# Antibody Fv design against a BrnT family toxin

The target is a BrnT family toxin.

Target sequence: MEYEWDEAKRLSNIEKHRVDLLDALLMFESWVFTELDDRFDYGEARFRSTGMVDGVCYVLIHAERDGRKRLISAWRGGRRDQRKYQAGYARRDQSDER

Starting Fv, numbered sequentially along each chain: VH: QVQLQESGPGLVAPSQSLSITCTVSGFSLTFYNINWVRQPPGKGLEWLGMIKYNDEKEYNSALKSRLSISKDNSKSQVFLKMNSLHTDDTARYYCARERDDVMAYWGQGTTLTVSS VL: DIVLTQSPASLSASVGETVTITCRASGNIIFTLAWYQQKQGKSPQLLVYYADDLADGVPSRFSGSGSGTQYSLKINSLQPEDFGSYYCQHYFIQPYTFGGGTKLEIK

Modelled complex:
């Protein structure tokens, strides 16, 4: 998987959220819960991935572009995000073989 | 302003088919999921199915053989079609837009009566 | 399919009282539970999602709780506008299902 990002946005994300997009993207090395980011009409489909990196829950907003994941923003997941991840992970187990 | 409005035929004979239209405004169907829910008179809510932003569809297991959901993104319309109507299909039919996986915005509903 | 069993089916209470409505799932739904309020003649409105998060504009006298297969909606200090029907709904896995409803009436 190839990733892309805006460097100014990456630095802004560190200042605002204390999270580096490049640290958060490591969530994709394990199972992630991905859903449509439906908070706003962005004029493009955006996705919200919730995943774990070394025991820390992250949320990462991304778009798909020409087979690449465009990283937009990330932050540490709160209680609801951890619940989303837990529920998504459990669904995977239930639907694997039926 | 997010708005959804259902419109349908009102009265239909048994064994016929139903088509209800959900017209939406204030958002684009290319980015949001739409659910269909019905409520028979004096009874509870029943989930009928959904169409996702990407045209994937899911249906109530008991009704799947008779239901079809489709949409026209350019017209901002979602369609519910149900075949082989019974009097038990008499209900108020709602469309609802998701936010955070839940039905956060509802239309006012439209009543369908199935009667000879 | 996951079945939601909601209790009680009906409930009478006075303004100012506190009530609790329960929703039991036939399988673990891991907090993927919403509560809706429906006033007579109106569309349902979202109250709570992910078991205990209040939807925008919902008064703080409403609270959700629970985990696993058991969830509750609590309404503190009932107001006249709280009377109506309440439904739980899960969204763990399709198909989604609703509980049978609880009708909350003024005593």
């Amino acid at each position: 998987m190839e990733y892309e990002w805006d460097e100014a946005k990456r630095l802004s994300n560190i200042e605002k959220h204390r999270v580096d997009l490049l640290d958060a993207l490591l969530m994709f090395e394990s199972w992630v819960f991905t859903e449509l980011d439906d908070r706003f009409d962005y004029g493009e489909a955006r996705f919200r991935s919730t995943g774990m990196v070394d025991g820390v829950c992250y949320v990462l907003i991304h778009a798909e572009r020409d087979g690449r994941k465009r990283l937009i923003s990330a932050w540490r997941g709160g209680r609801r995000d951890q619940r989303k991840y837990q529920a998504g992970y459990a669904r995977r187990d239930q639907s694997d073989e039926r | 302003q997010v708005q959804l409005q259902e419109s349908g035929p009102g009265l239909v004979a048994p064994s016929q088919s139903l088509s209800i239209t959900c017209t939406v405004s204030g958002f684009s169907l290319t980015f949001y999921n739409i659910n269909w829910v019905r409520q028979p008179p004096g009874k509870g809510l029943e989930w009928l199915g959904m169409i996702k932003y990407n045209d994937e569809k899911e249906y109530n297991s008991a009704l799947k053989s008779r239901l079809s959901i489709s949409k026209d993104n350019s017209k901002s319309q979602v369609f519910l079609k149900m075949n082989s109507l019974h009097t038990d299909d008499t209900a108020r039919y709602y469309c609802a837009r998701e936010r955070d996986d839940v039905m956060a915005y509802w239309g006012q509903g439209t009543t369908l009566t199935v009667s000879s | 399919d996951i079945v939601l069993t909601q209790s009680p089916a009906s409930l009478s209470a006075s303004v100012g009282e506190t009530v609790t409505i329960t929703c039991r799932a036939s399988g673990n739904i891991i907090f993927t539970l919403a509560w809706y309020q429906q006033k007579q003649g109106k569309s349902p409105q979202l109250l709570v999602y992910y078991a205990d998060d209040l939807a925008d504009g919902v008064p703080s006298r409403f609270s959700g709780s629970g985990s696993g297969t058991q969830y509750s909606l609590k309404i503190n200090s009932l107001q006249p506008e709280d009377f109506g029907s309440y439904y739980c709904q899960h969204y763990f896995i399709q198909p989604y299902t609703f509980g049978g409803g609880t009708k909350l009436e003024i005593k």

All structures and binding effects here are predictions, not measurements, and may be mistaken.

## Step 1

Heavy-chain Y32→H with light-chain F92→R makes predicted binding much weaker. In the starting design, Y32 in CDR-H1 rests against target D38 and hydrogen-bonds to the backbone of F40 and D41. F92 in CDR-L3 covers the target helix at A87, A90, R91 and Q94. The variant cannot be placed reliably, so its contacts are unknown, though an arginine beside target R91 could be repelled.

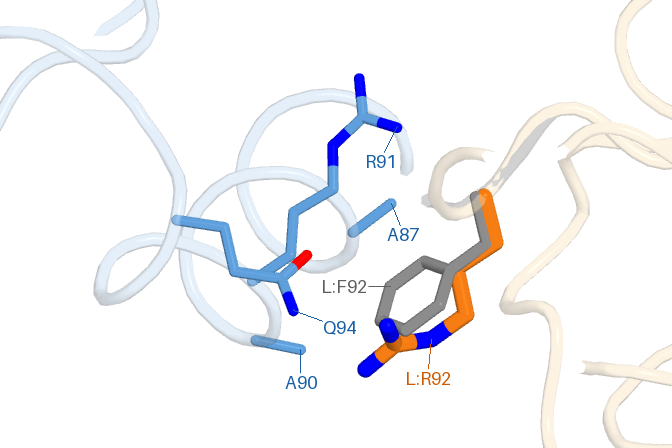
Light-chain F92→R near target A87, A90, R91 and Q94, with the old side chain gray, the new one orange and target residues blue. Only one of the repeated predictions is pictured each time, with dashes for its possible hydrogen bonds; the text goes by what most predictions agree on, which may be fewer bonds.

## Step 2

Light-chain T32→L and I93→V together are expected to hurt badly. T32 in CDR-L1 only grazes target A87 and R91, and I93 in CDR-L3 grazes R91. No dependable model of the new complex emerges, and such light contacts do not explain so large a loss.

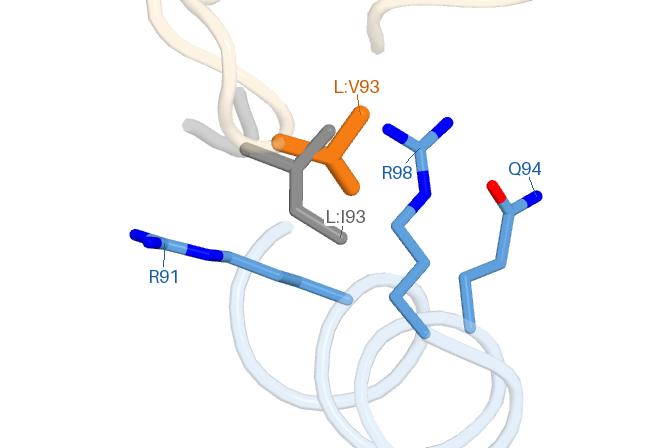
Light-chain I93→V near target R91, Q94 and R98.

## Step 3

With heavy-chain F31→W and light-chain F92→L, the design comes out far behind in the prediction. F31 in CDR-H1 lies along the target loop at D41, G43, E44 and A45. Tryptophan may be too bulky there, or leucine may cover the target helix less well than F92, but the variant's binding mode is too uncertain to tell.

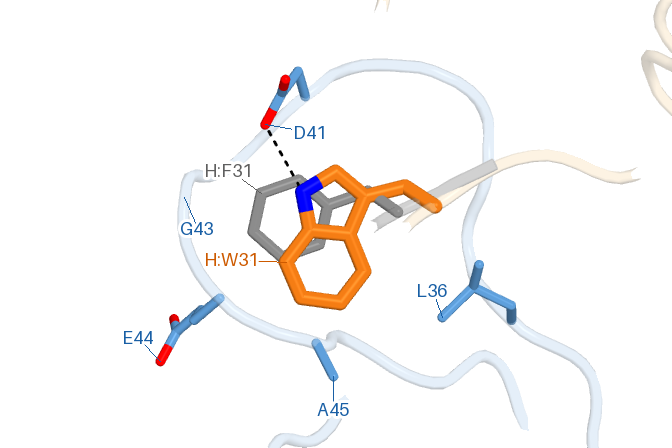
Heavy-chain F31→W near target D41, G43, E44 and A45.

## Step 4

Predicted binding is reduced by heavy-chain D101→L with light-chain Y91→V, both in the third CDRs. Leucine removes an acid from beside target E35 and just brushes target R91, while valine keeps the backbone hydrogen bond to R91.

Elsewhere, heavy-chain R99 gains a salt bridge to target D38, but heavy-chain D100 now sits near E35, and heavy-chain F31 loses contact with target D41, E44 and A45. These shifts may outweigh the repulsion removed.

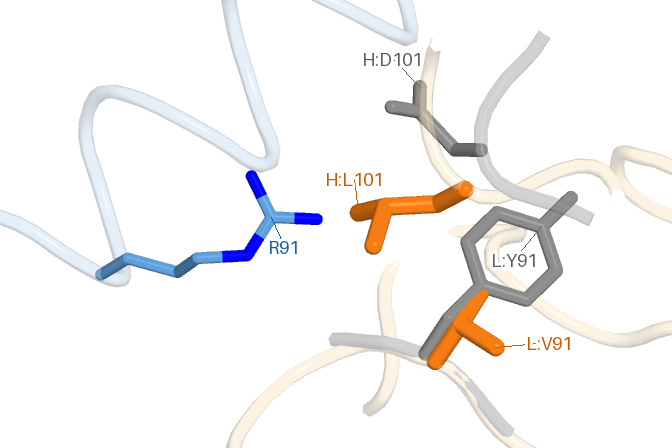
Heavy-chain D101→L and light-chain Y91→V with target R91, the old binder overlaid on the new pose.

## Step 5

Light-chain I30→V plus F92→N leaves predicted binding far weaker. I30 in CDR-L1 touches target Q86 and A87, on the same helix that F92 covers. Both substitutions remove hydrophobic surface from this patch, a possible cause that cannot be checked because the complex is not modelled with confidence.

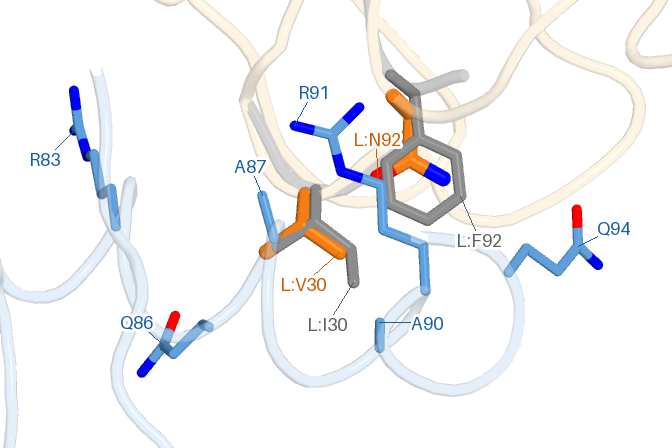
Light-chain F92→N and I30→V near target Q86, A87, A90, R91 and Q94.

## Step 6

Light-chain I30→V with Y49→E is expected to help, and this design becomes the current lead. Valine keeps isoleucine's contacts with target Q86 and A87. At framework position 49, tyrosine's hydrogen bond to target R80 gives way to a glutamate salt bridge.

Heavy-chain D100 also reaches R80, although it comes near target E35, and heavy-chain R99 comes near the like-charged R80. The new charge pair is the likeliest source of the gain, but it is not tested alone. Valine at 30 is evidently tolerated here, which casts suspicion on F92→N in step 5.

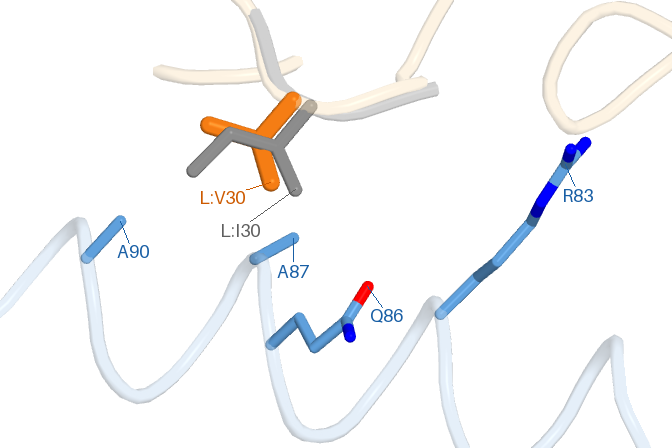
Light-chain I30→V near target R83, Q86, A87 and A90.

## Step 7

Light-chain V30→E with the reversal E49→Y comes out behind the current lead in the prediction. E30 hydrogen-bonds to target Q86 and touches A87 and A90, and light-chain I93 settles against target R91. Y49, however, trades the salt bridge with target R80 for a hydrogen bond, and heavy-chain D100 loses its R80 contact. This fits a preference for acid at position 49, though E30 may carry its own cost.

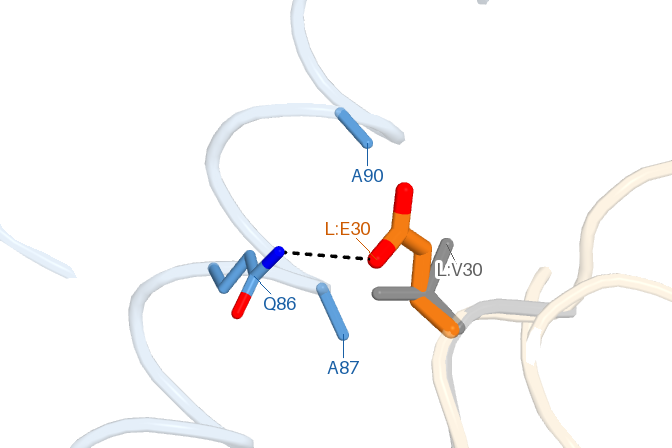
Light-chain V30→E near target Q86, A87 and A90.

## Step 8

Predicted binding is weaker with heavy-chain E98→V and light-chain V30→A. Position 98 in CDR-H3 only skims target D38 with either side chain. Alanine at 30 still touches target A87 but no longer reaches Q86, and heavy-chain D100 loses contact with target R80. Either lost contact could contribute.

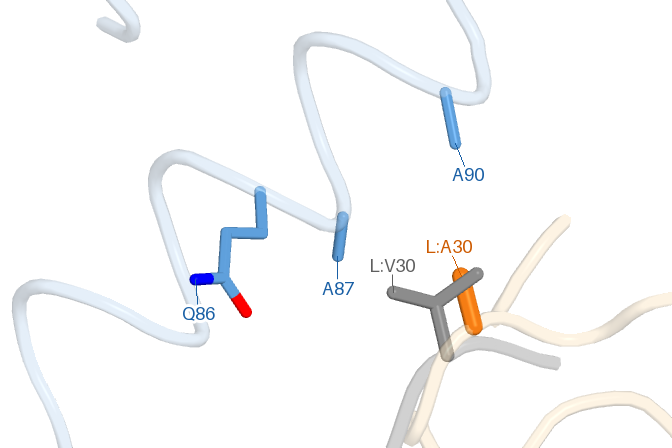
Light-chain V30→A near target Q86, A87 and A90.

## Step 9

Heavy-chain Y32→F and light-chain D53→N improve predicted binding, and both carry forward in the current lead. F32 gives up the hydrogen bonds to the target backbone, but its ring lies against D38 and D41. N53 in CDR-L2 stays against target R80 without the salt bridge. Heavy-chain F31 loses its contact with D41, and heavy-chain R99 is no longer close to R80.

The contacts do not clearly explain the gain. With light-chain E49 already paired to R80, another acid at 53 may be unnecessary.

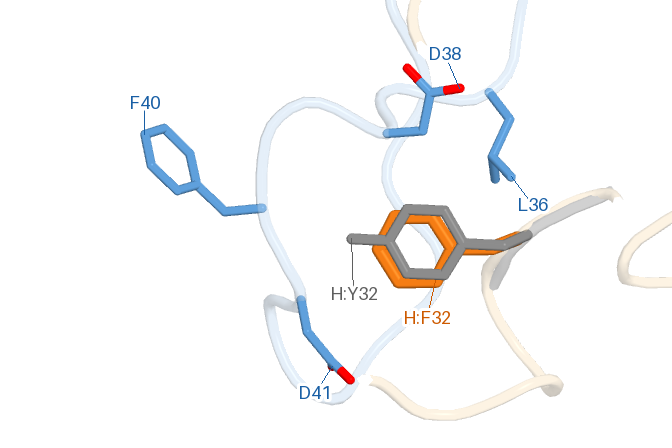
Heavy-chain Y32→F near target L36, D38, F40 and D41.

## Step 10

Heavy-chain F27→Y with light-chain Y50→R is expected to hurt severely. Y27 in CDR-H1 makes fuller contact with target D41. Y50 in CDR-L2 lies across target R80, R83 and K84 and hydrogen-bonds to R83 through its backbone, whereas R50 touches only K84, a like charge.

Heavy-chain D100 loses its salt bridge to K84, and light-chain Y91 its hydrogen bond to target R91. Positive charge in this basic patch probably outweighs the contacts gained by heavy-chain F31 and Y53, with target D41 and F47 respectively.

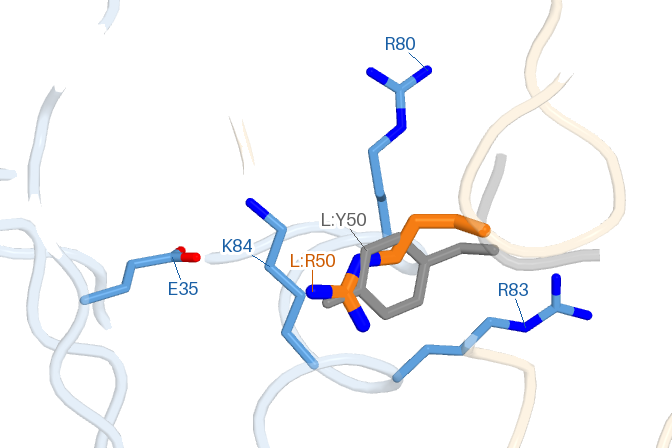
Light-chain Y50→R near target E35, R80, R83 and K84.

## Step 11

Heavy-chain F32→A with light-chain F31→A falls far behind in the prediction. A32 loses target D38 and D41 and only brushes L36, while A31 in CDR-L1 still touches target R83. Heavy-chain F31 regains D41, but heavy-chain S28 loses its backbone hydrogen bond to that residue, and light-chain Y50 slips off target R80. The rings may both fill space and support neighboring contacts.

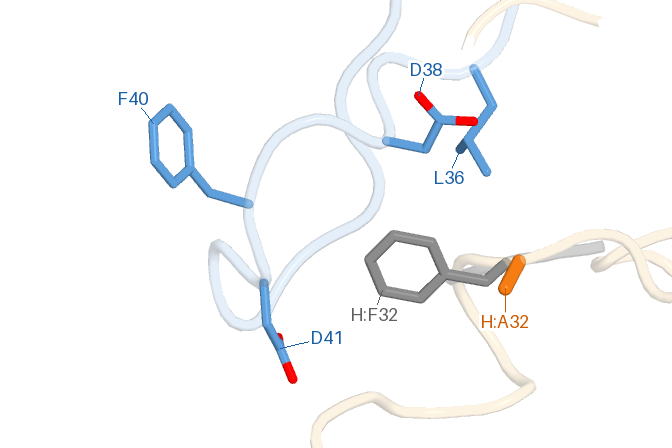
Heavy-chain F32→A near target L36, D38, F40 and D41.

## Step 12

Predicted binding is sharply reduced by light-chain D52→S and F92→R. D52 in CDR-L2 forms salt bridges with target R79 and R83, which serine cannot replace, and arginine at 92 again puts positive charge where F92 meets target R91. Both changes look unsuited to a basic helix, although there is no trustworthy pose to confirm this.

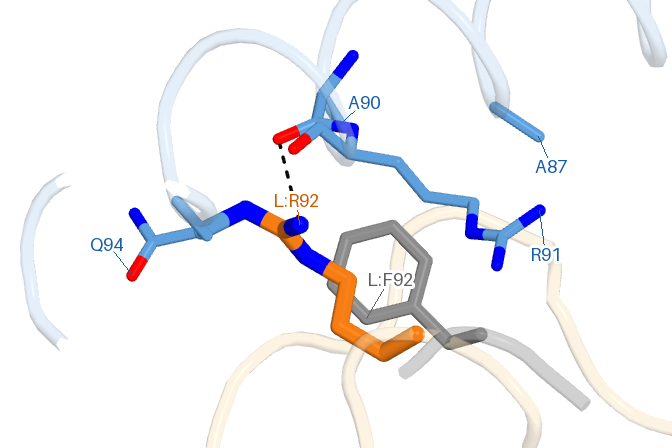
Light-chain F92→R near target A87, A90, R91 and Q94.

## Step 13

Heavy-chain Y53→W with light-chain T32→D gives much weaker predicted binding. In CDR-H2, tryptophan extends the contact with target L36 to F47. D32 turns a glancing contact into a salt bridge with target R91, but light-chain Y91 loses its backbone hydrogen bond to that arginine. Aspartate may draw R91 out of position, though the contacts alone hardly account for the size of the loss.

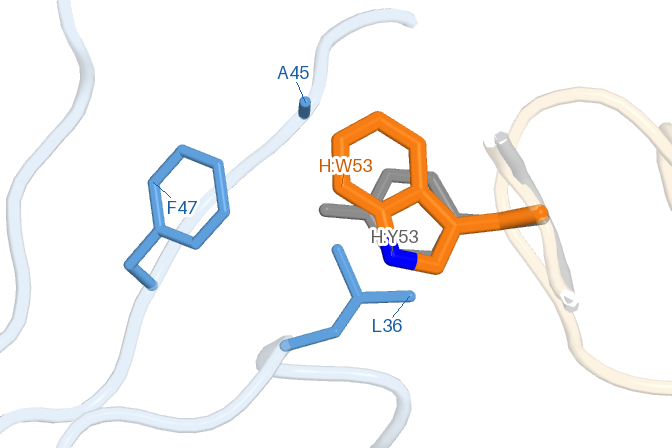
Heavy-chain Y53→W near target L36, A45 and F47.

## Step 14

The pairing of heavy-chain F31→H and light-chain F92→V is expected to hurt greatly. Histidine keeps the contacts with target G43, E44 and A45 and adds a hydrogen bond to D41, while heavy-chain Y53 reaches target F47. Valine holds on to target R91 but loses A90 and Q94, and light-chain Y50 loses its backbone hydrogen bond to target R83. The damage therefore seems to lie on the light-chain side.

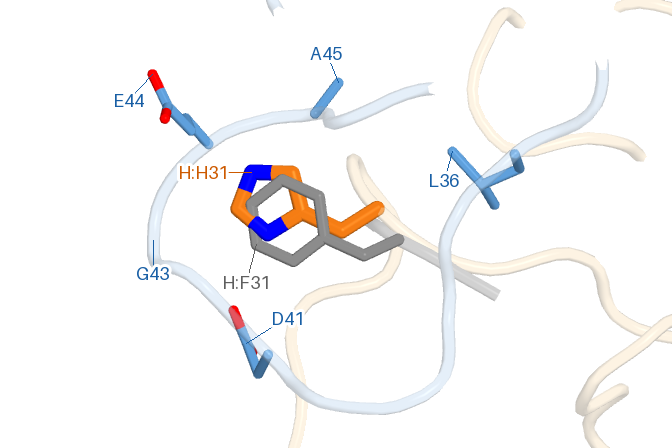
Heavy-chain F31→H near target D41, G43, E44 and A45.

## Step 15

Heavy-chain D100→W with light-chain F92→E greatly reduces predicted binding. Although close to acidic target E35 and D38, D100 in CDR-H3 forms salt bridges with R48, R80 and K84 and a backbone hydrogen bond to D38. Tryptophan cannot supply that charge, and glutamate removes the ring at 92. The variant's placement is unresolved, and either change could be responsible.

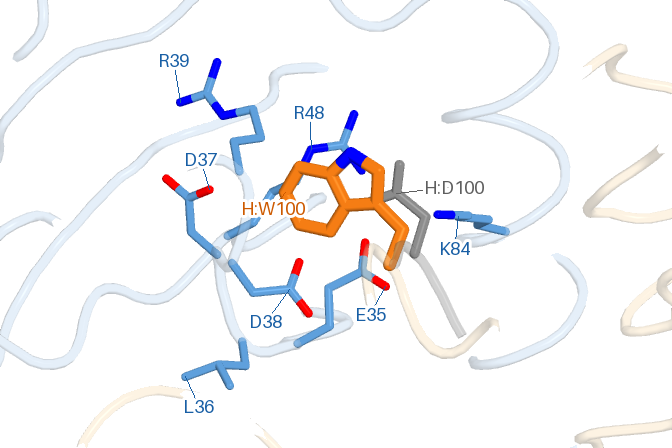
Heavy-chain D100→W near target E35, D38, R48 and K84.

## Step 16

With heavy-chain Y53→F and light-chain F92→H, the design comes out behind in the prediction. F53 keeps the contact with target L36. H92 retains its contact and backbone hydrogen bond with target R91 and hydrogen-bonds to Q94, but loses A90. The setback is milder than in the other variants at 92, perhaps because histidine preserves a flat ring, though the accompanying substitutions differ.

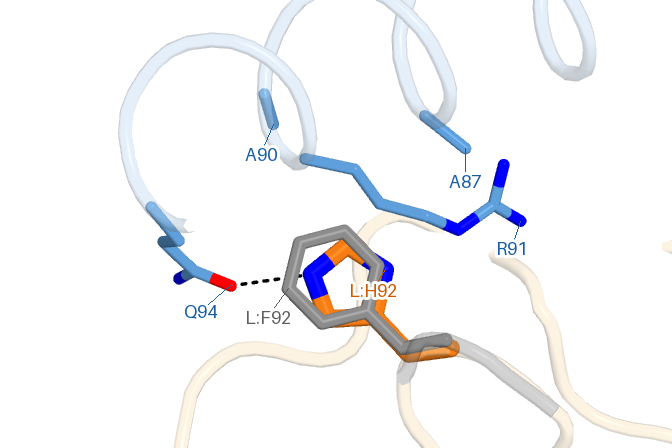
Light-chain F92→H near target A87, A90, R91 and Q94.

## Step 17

Predicted binding is far weaker after heavy-chain F31→A and light-chain Y50→K. Alanine removes the ring that covers target G43, E44 and A45, and lysine brings positive charge to where Y50 meets target R80, R83 and K84. No reliable complex is obtained, but repulsion would be consistent with arginine at 50 in step 10.

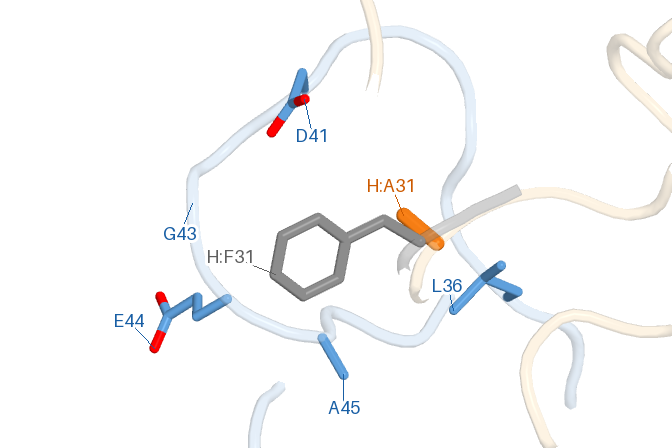
Heavy-chain F31→A near target D41, G43, E44 and A45, the variant overlaid on the earlier design's pose.

## Step 18

Heavy-chain F31→Y with light-chain Y50→I makes predicted binding stronger, and the variant becomes the current lead. Tyrosine keeps the contacts with target G43, E44 and A45 and adds a hydrogen bond to the G43 backbone. Isoleucine loses target K84 but retains R80 and R83, including the backbone hydrogen bond. Heavy-chain Y53 also gains contact with target F47.

The added hydrogen bond is a plausible benefit, though neither substitution is tested alone. Position 50 apparently does not need a ring.

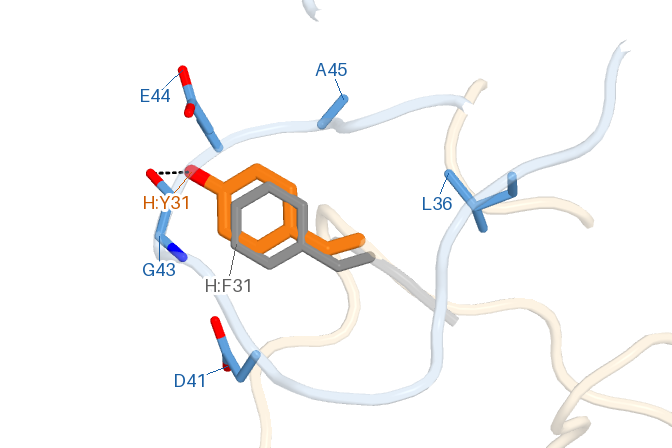
Heavy-chain F31→Y near target D41, G43, E44 and A45.

## The final design

The step 18 design is the best overall, with a confidently modelled interface and far stronger predicted binding than the start. It carries heavy-chain F31→Y and Y32→F, and light-chain I30→V, Y49→E, Y50→I and D53→N.

Final sequence: VH: QVQLQESGPGLVAPSQSLSITCTVSGFSLTYFNINWVRQPPGKGLEWLGMIKYNDEKEYNSALKSRLSISKDNSKSQVFLKMNSLHTDDTARYYCARERDDVMAYWGQGTTLTVSS VL: DIVLTQSPASLSASVGETVTITCRASGNIVFTLAWYQQKQGKSPQLLVEIADNLADGVPSRFSGSGSGTQYSLKINSLQPEDFGSYYCQHYFIQPYTFGGGTKLEIK

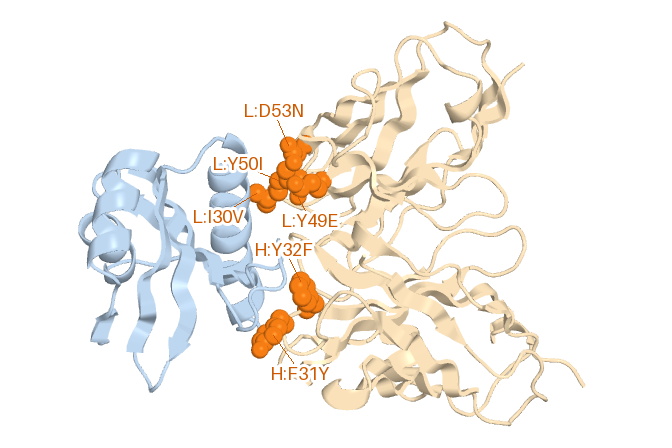
The whole final complex, with the target pale blue, the binder pale orange and side chains that differ from the start as orange spheres.

## What the target wants from a binder

Because the substitutions come in pairs, preferences at single positions are inferences. Along the target's D38–A45 loop, the predictions favor aromatic rings: tyrosine at heavy-chain 31 and phenylalanine at 32, with S28 bonding to target D41 through its backbone. Heavy-chain Y53 covers nearby target L36 and F47.

At the target's basic patch, they favor well-placed acids: light-chain E49 for R80, light-chain D52 for R79 and R83, and heavy-chain D100 for R48, R80 and K84. Uncharged side chains fit alongside them, namely light-chain F31, I50 and N53.

Further along the helix, they favor hydrophobic cover from light-chain V30 and F92, with backbone hydrogen bonds from light-chain 91 and 92 to target R91. Every variant replacing F92 is predicted to bind more weakly.

The predictions argue against positive charge at light-chain 50 or 92, against alanine at heavy-chain 31 or 32, and against gaining a new salt bridge at the expense of established contacts.